Engineer: The target is a STAS domain-containing protein from Vibrio: MDIKVYLLPQELTIYEVNEVHQDLLDLIETNELIQLDASQVEELDTAGFQLLIWFSKYSQEVNSIPPLCRSGHVVLEYVRTLNVQNQRLLIGQESVSSAYEY

The starting minibinder is: NSEEEKEEKKVMKIIKELKEDFDKVMALLNKDKKKAKEILEKIKEKYKKALKKYPDSPTLNSNKFMIELQIKYFEEEFAKN

Here is the predicted structure of the unmutated complex.
Amino acid sequence: MDIKVYLLPQELTIYEVNEVHQDLLDLIETNELIQLDASQVEELDTAGFQLLIWFSKYSQEVNSIPPLCRSGHVVLEYVRTLNVQNQRLLIGQESVSSAYEY
Amino acid sequence: NSEEEKEEKKVMKIIKELKEDFDKVMALLNKDKKKAKEILEKIKEKYKKALKKYPDSPTLNSNKFMIELQIKYFEEEFAKN
Repeated sequence: MDIKVYLLPQELTIYEVNEVHQDLLDLIETNELIQLDASQVEELDTAGFQLLIWFSKYSQEVNSIPPLCRSGHVVLEYVRTLNVQNQRLLIGQESVSSAYEY
Repeated sequence: NSEEEKEEKKVMKIIKELKEDFDKVMALLNKDKKKAKEILEKIKEKYKKALKKYPDSPTLNSNKFMIELQIKYFEEEFAKN
């Protein structure tokens, strides 16, 4: 079971998402299991968020593995502002419980 | 090529404006939904005009999927109420 990890750029915004989207489509075409590493993301805008939602829906439908292997501080902070459905979609149910277990 | 460069510079300015507007819609989504909806309608108008004015722009064409995905997300959020 080989999972390809895609390292997201430090800025994941409208200026970056088209290239990232194409890279992910290319990986999907090779029928590989894919997880995103968001640990280095320092800036996230609405386009970056939508890319993460898009990939998470694909991942949930195709292979049911977590879409992110690492969320990072910026993504986690952004996710906390979302409804519970989007939080669960992006970081999984166990991760959501852990994020609120304070 | 100079004319193409001028067109792409104008398209890049539109992309920057759309980025700023989408971020405003997100910031207002749960604070002032009426204002957020108004901004989304302005986004849709600006995008539609850009598609008509710059139909062959590589920059605009490569951004279509993500622009339309953002519009769809907010339309669905607003339809819940």

Analyst: Nothing here is measured; all structures and effects on binding are computed.

Engineer: What does Q70W do? The binder's Gln70, in helix 3, rests against the target's Thr46, Ala47 and Gln50 and hydrogen-bonds to the Ala47 backbone.

Analyst: It is predicted to be very harmful, and no reliable bound arrangement emerges. Tryptophan is probably too bulky for this spot.

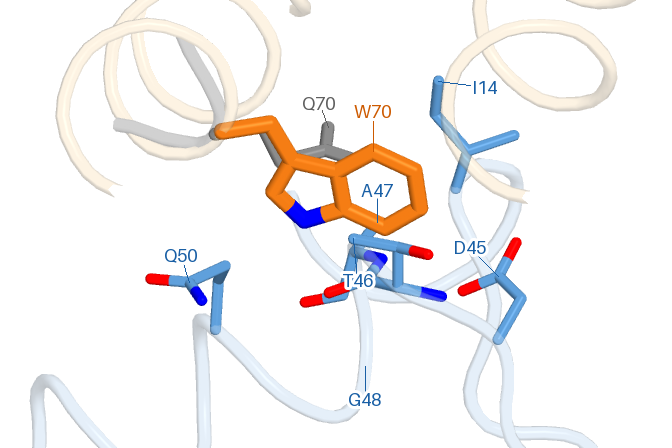
Q70W, overlaid on the earlier design's pose near Thr46, Ala47 and Gln50, with the old side chain gray, the new orange and target residues blue. Here and below, any dashes link polar atoms that lie close in one sampled model; only those that persist from model to model count as bonds in the text.

Engineer: And K16R+F65Y? Binder Lys16 grazes target Tyr15, while binder Phe65 lies against target His21 and Trp54.

Analyst: The pair is predicted to be harmless, with no gain, so the incumbent, our best design so far, stays. Arg16 leans on Tyr15 and Tyr65 keeps both partners, presumably because the aromatic ring survives.

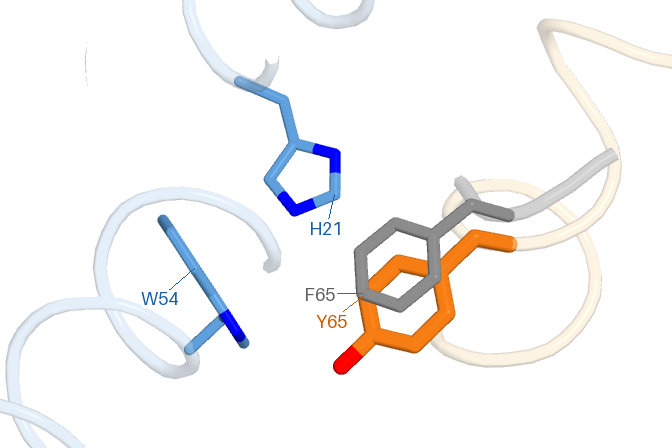
F65Y beside target His21 and Trp54.

Engineer: What about K16N+F65L, at the same two positions?

Analyst: That is predicted to be harmful, and the binder's placement becomes uncertain. Losing the ring next to Trp54 may matter, but this variant cannot separate the edits.

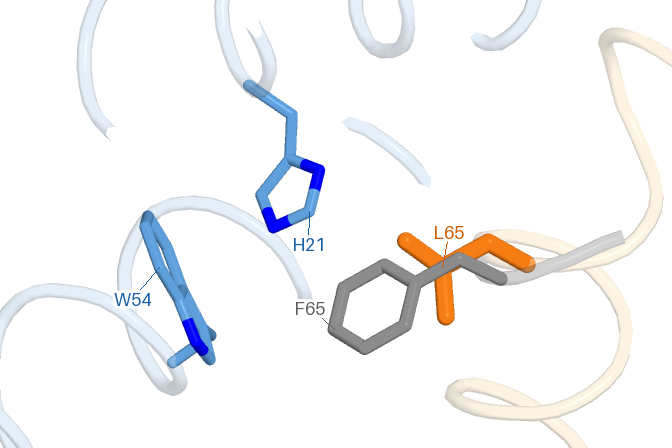
F65L with target His21 and Trp54.

Engineer: F22Q+M26Q changes helix 1, where Phe22 touches target Thr46 and makes a backbone hydrogen bond with it, and Met26 meets target Phe49.

Analyst: The prediction is very harmful, with no dependable docking. Two polar amides likely make poor substitutes for nonpolar packing, though either could be responsible.

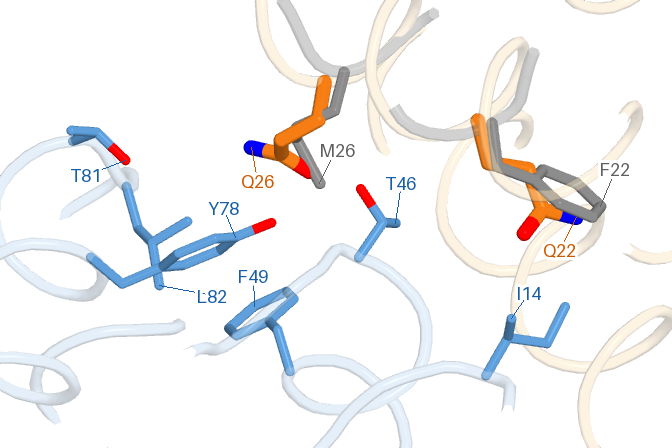
F22Q+M26Q near target Ile14, Thr46, Phe49 and Leu82.

Engineer: How does F65H+L69Q fare? Besides Phe65, it replaces Leu69, which sits against the target's Gln50 and Trp54.

Analyst: It is predicted to be harmful. His65 retains only His21, and Gln69 hydrogen-bonds to the Gln50 backbone. Neither covers Trp54, which suggests that the new bond cannot repay the lost hydrophobic contact.

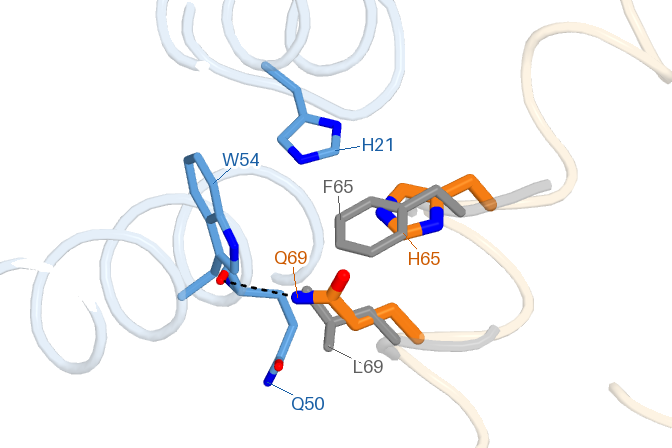
F65H+L69Q with target His21, Gln50 and Trp54.

Engineer: F22G+F65V replaces the rings that face the target's Thr46 and its His21 and Trp54. What happens?

Analyst: This variant is predicted to be harmful and has no trustworthy binding geometry. Both edits remove packing surface, and glycine may also loosen helix 1; their shares are unknown.

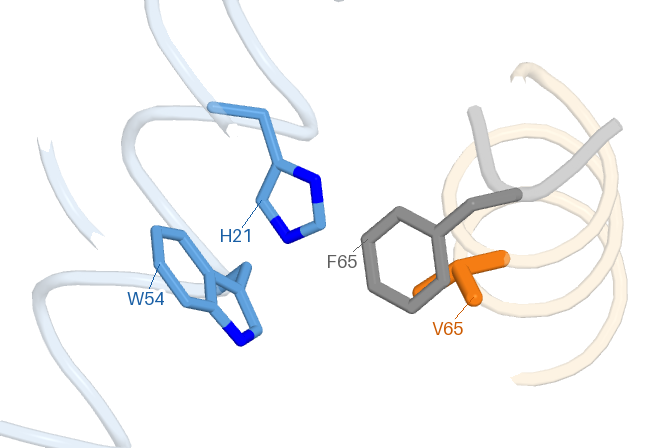
F65V next to target His21 and Trp54.

Engineer: And F74T? The binder's Phe74 touches target Thr46.

Analyst: It is predicted to be harmless, but is not kept. Thr74 just brushes Gln50. Binder Tyr73 trades target Phe49 for Ile53, Trp54 and Lys57, while binder Met66 and Leu69 lose Gln50. The gains and losses may roughly cancel.

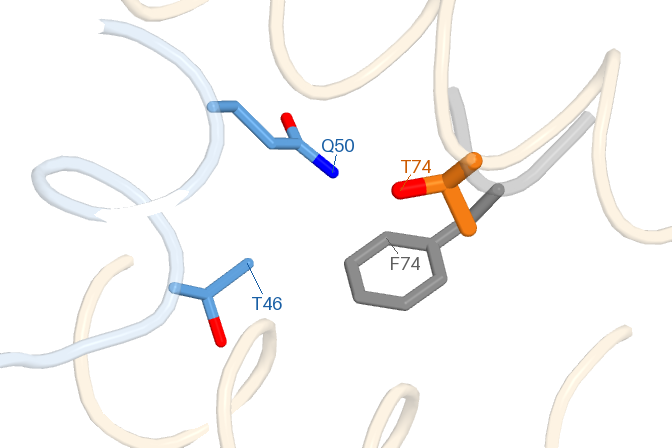
F74T near target Thr46 and Gln50.

Engineer: In A27L+S62G, binder Ala27 has no lasting target contact, and Ser62 only skims target Asn18. What comes of it?

Analyst: The pair is predicted to be helpful and becomes the incumbent. Gly62 still skims Asn18, Leu27 lightly touches target Leu82, and binder Met26 now packs against Leu82 too. Extra hydrophobic contact there could explain the gain, though neither edit is tested alone.

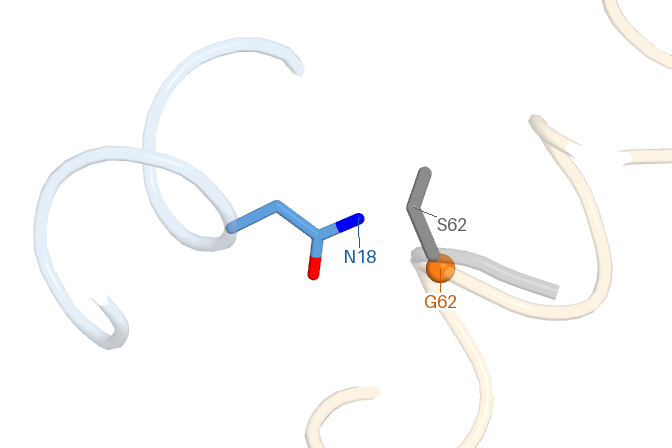
S62G beside target Asn18.

Engineer: What about M26S+G62H? Met26 now contacts the target's Phe49 and Leu82, and Gly62 sits by its Asn18.

Analyst: It is predicted to be very harmful, leaving the complex poorly defined. Serine probably cannot fill methionine's hydrophobic niche, and histidine may crowd Asn18. Either or both could apply.

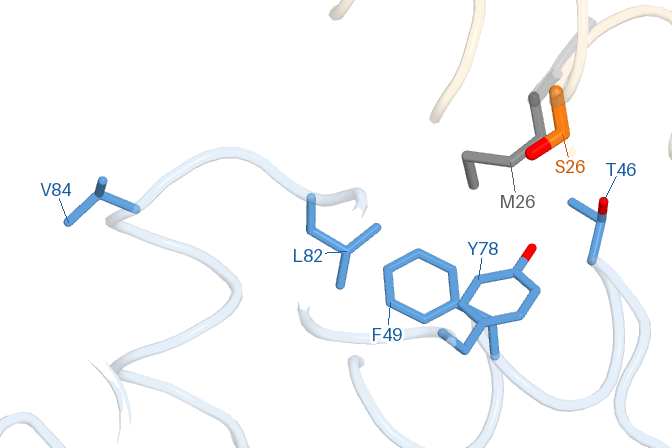
M26S near target Phe49, Tyr78, Leu82 and Val84.

Engineer: K19R+F65I alters Phe65 along with binder Lys19, which lies along target Thr13, Ile14 and Tyr15 and forms a salt bridge with Asp45.

Analyst: Together they are predicted to be very harmful, and no convincing pose remains. Arginine keeps the charge but has a broader tip that may fit badly, while isoleucine removes the ring. The damage cannot be assigned to one.

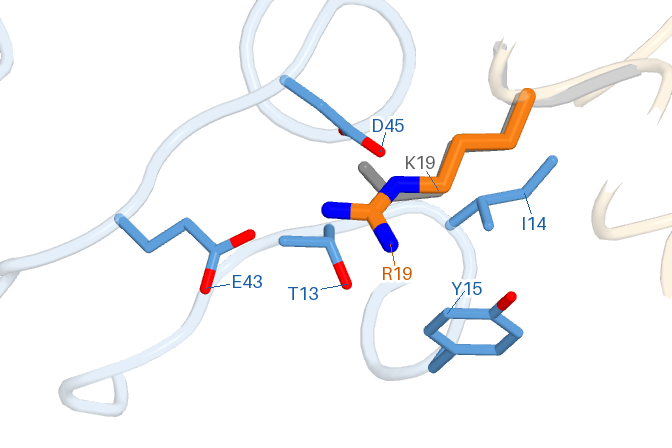
K19R, overlaid on the earlier design's pose near target Thr13, Ile14, Tyr15, Glu43 and Asp45.

Engineer: What does F65L do alone, replacing the ring against target His21 and Trp54?

Analyst: Even alone it is predicted to be harmful. Leu65 holds His21, which binder Met66 also reaches, but loses Trp54. In helix 1, Phe22 lets go of target Thr46 and Met26 of target Leu82. I infer that a large aromatic ring here helps seat the whole binder.

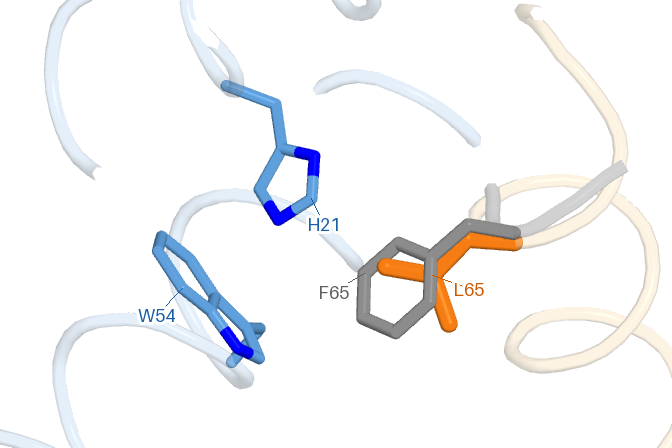
F65L alongside target His21 and Trp54.

Engineer: And I15L? The binder's Ile15 rests on the target's Ile14.

Analyst: This edit is predicted to be helpful and is carried forward. Leu15 touches Ile14 more lightly, while binder Lys19 gains a salt bridge with target Glu43. That bridge, or leucine's greater preference for helices, may be the reason.

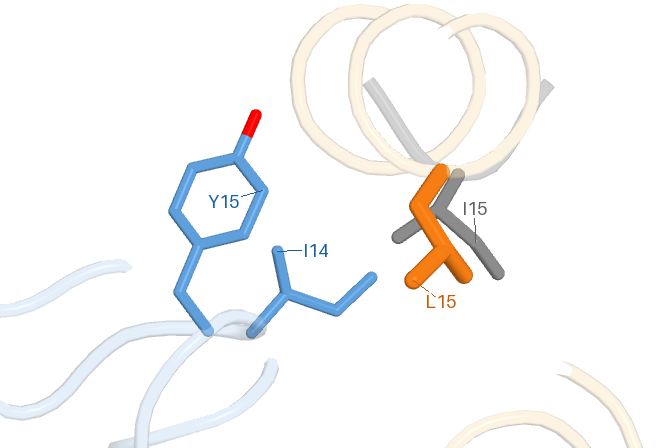
I15L by target Ile14 and Tyr15.

Engineer: How about K46V+Q70T? Binder Lys46, in helix 2, makes no regular target contact, and Gln70 still meets the target's Thr46, Ala47 and Gln50.

Analyst: The variant is predicted to be helpful, so both edits join the incumbent. Val46 stays off the interface, and Thr70 keeps only Gln50, giving up the Ala47 hydrogen bond. Binder Gly62 loses a backbone bond with target Asn18, but Phe22 gains target Ile14. A smaller residue at 70 may let the binder settle better, which would fit the tryptophan result, though Val46 could contribute.

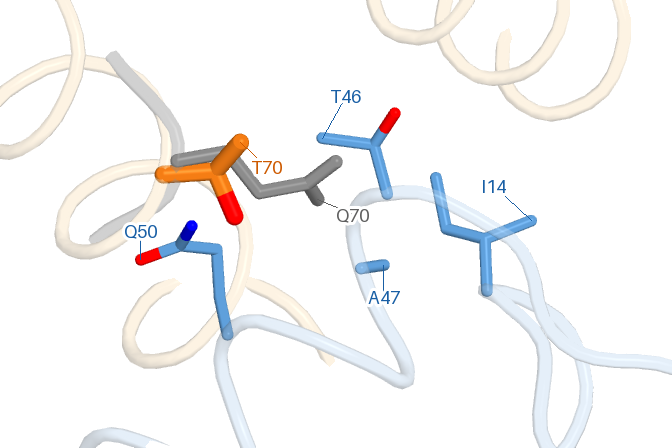
Q70T with target Ile14, Thr46, Ala47 and Gln50.

Engineer: What of E3Q+K33P? Neither binder residue, Glu3 or Lys33, consistently touches the target.

Analyst: The pair is predicted to be harmless and is not adopted. Both new residues stay clear of the target, which probably explains the lack of change.

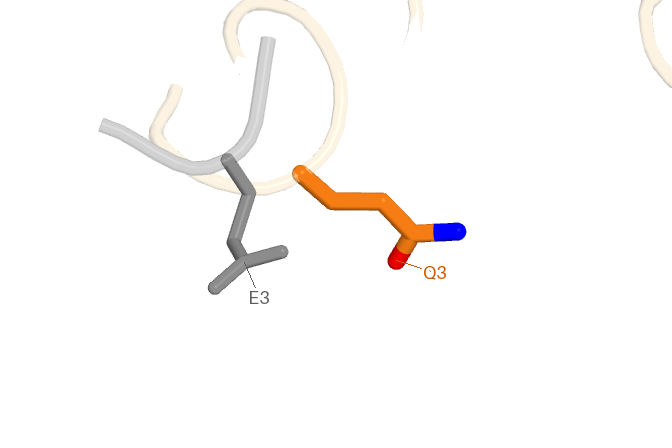
E3Q, with no target residue close enough to draw.

Engineer: And E7D? Binder Glu7 also has no stable target contact.

Analyst: It is predicted to be harmless, and the incumbent stands. Asp7 keeps the charge and finds no partner, so little change is plausible.

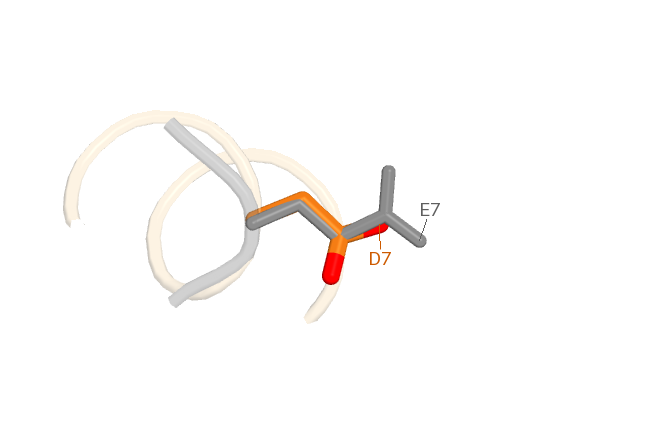
E7D, with no target residue near enough to show.

Engineer: K16V+M26Y replaces Lys16, which grazes target Tyr15, and Met26, which rests on target Leu82. What is the result?

Analyst: It is predicted to be very harmful, and the binder finds no well-defined position. A rigid tyrosine may not fit where flexible methionine does, although valine, a weaker helix former, could share the blame.

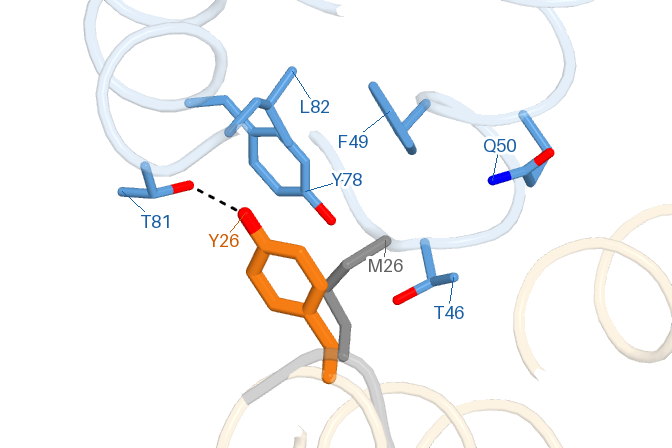
M26Y among target Thr46, Phe49, Tyr78 and Leu82.

Engineer: Which design is best overall?

Analyst: The one carrying I15L+A27L+K46V+S62G+Q70T. It is predicted to be much better than the start, with a confidently modelled interface: NSEEEKEEKKVMKILKELKEDFDKVMLLLNKDKKKAKEILEKIKEVYKKALKKYPDSPTLNGNKFMIELTIKYFEEEFAKN

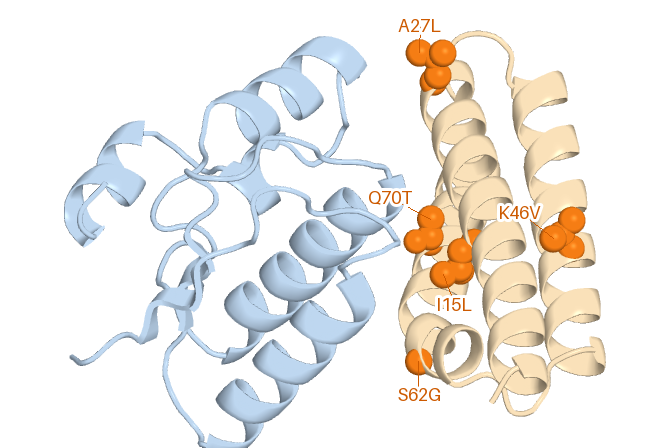
The final complex, with the target pale blue, the binder pale orange and side chains that differ from the start as orange spheres.

Engineer: So what does this target want from a binder?

Analyst: The predictions favor a largely hydrophobic face on helices 1 and 3. The clearest preference is an aromatic ring at binder position 65, phenylalanine or tyrosine, spanning target His21 and Trp54. Nearby, binder Leu69 also covers Trp54, and Met66 meets target Val17, Gln50 and Leu51. Position 70 seems to suit a compact residue such as threonine against Gln50.

On helix 1, they favor Leu15 and Phe22 against target Ile14, Lys19 paired with target Asp45, and Met26 against target Leu82, with Leu27 alongside. Binder Phe22 and Asp23 also hydrogen-bond with target Thr46. Every variant replacing Lys19, Phe22 or Met26 is predicted to be harmful, though each carries a second edit.

The predictions argue against tryptophan at 70 and leucine at 65. More tentatively, they discourage polar replacements at 22, 26 and 69, tyrosine at 26, and bulk at 62. Positions 3, 7, 33 and 74 tolerate the edits tried, without predicted benefit.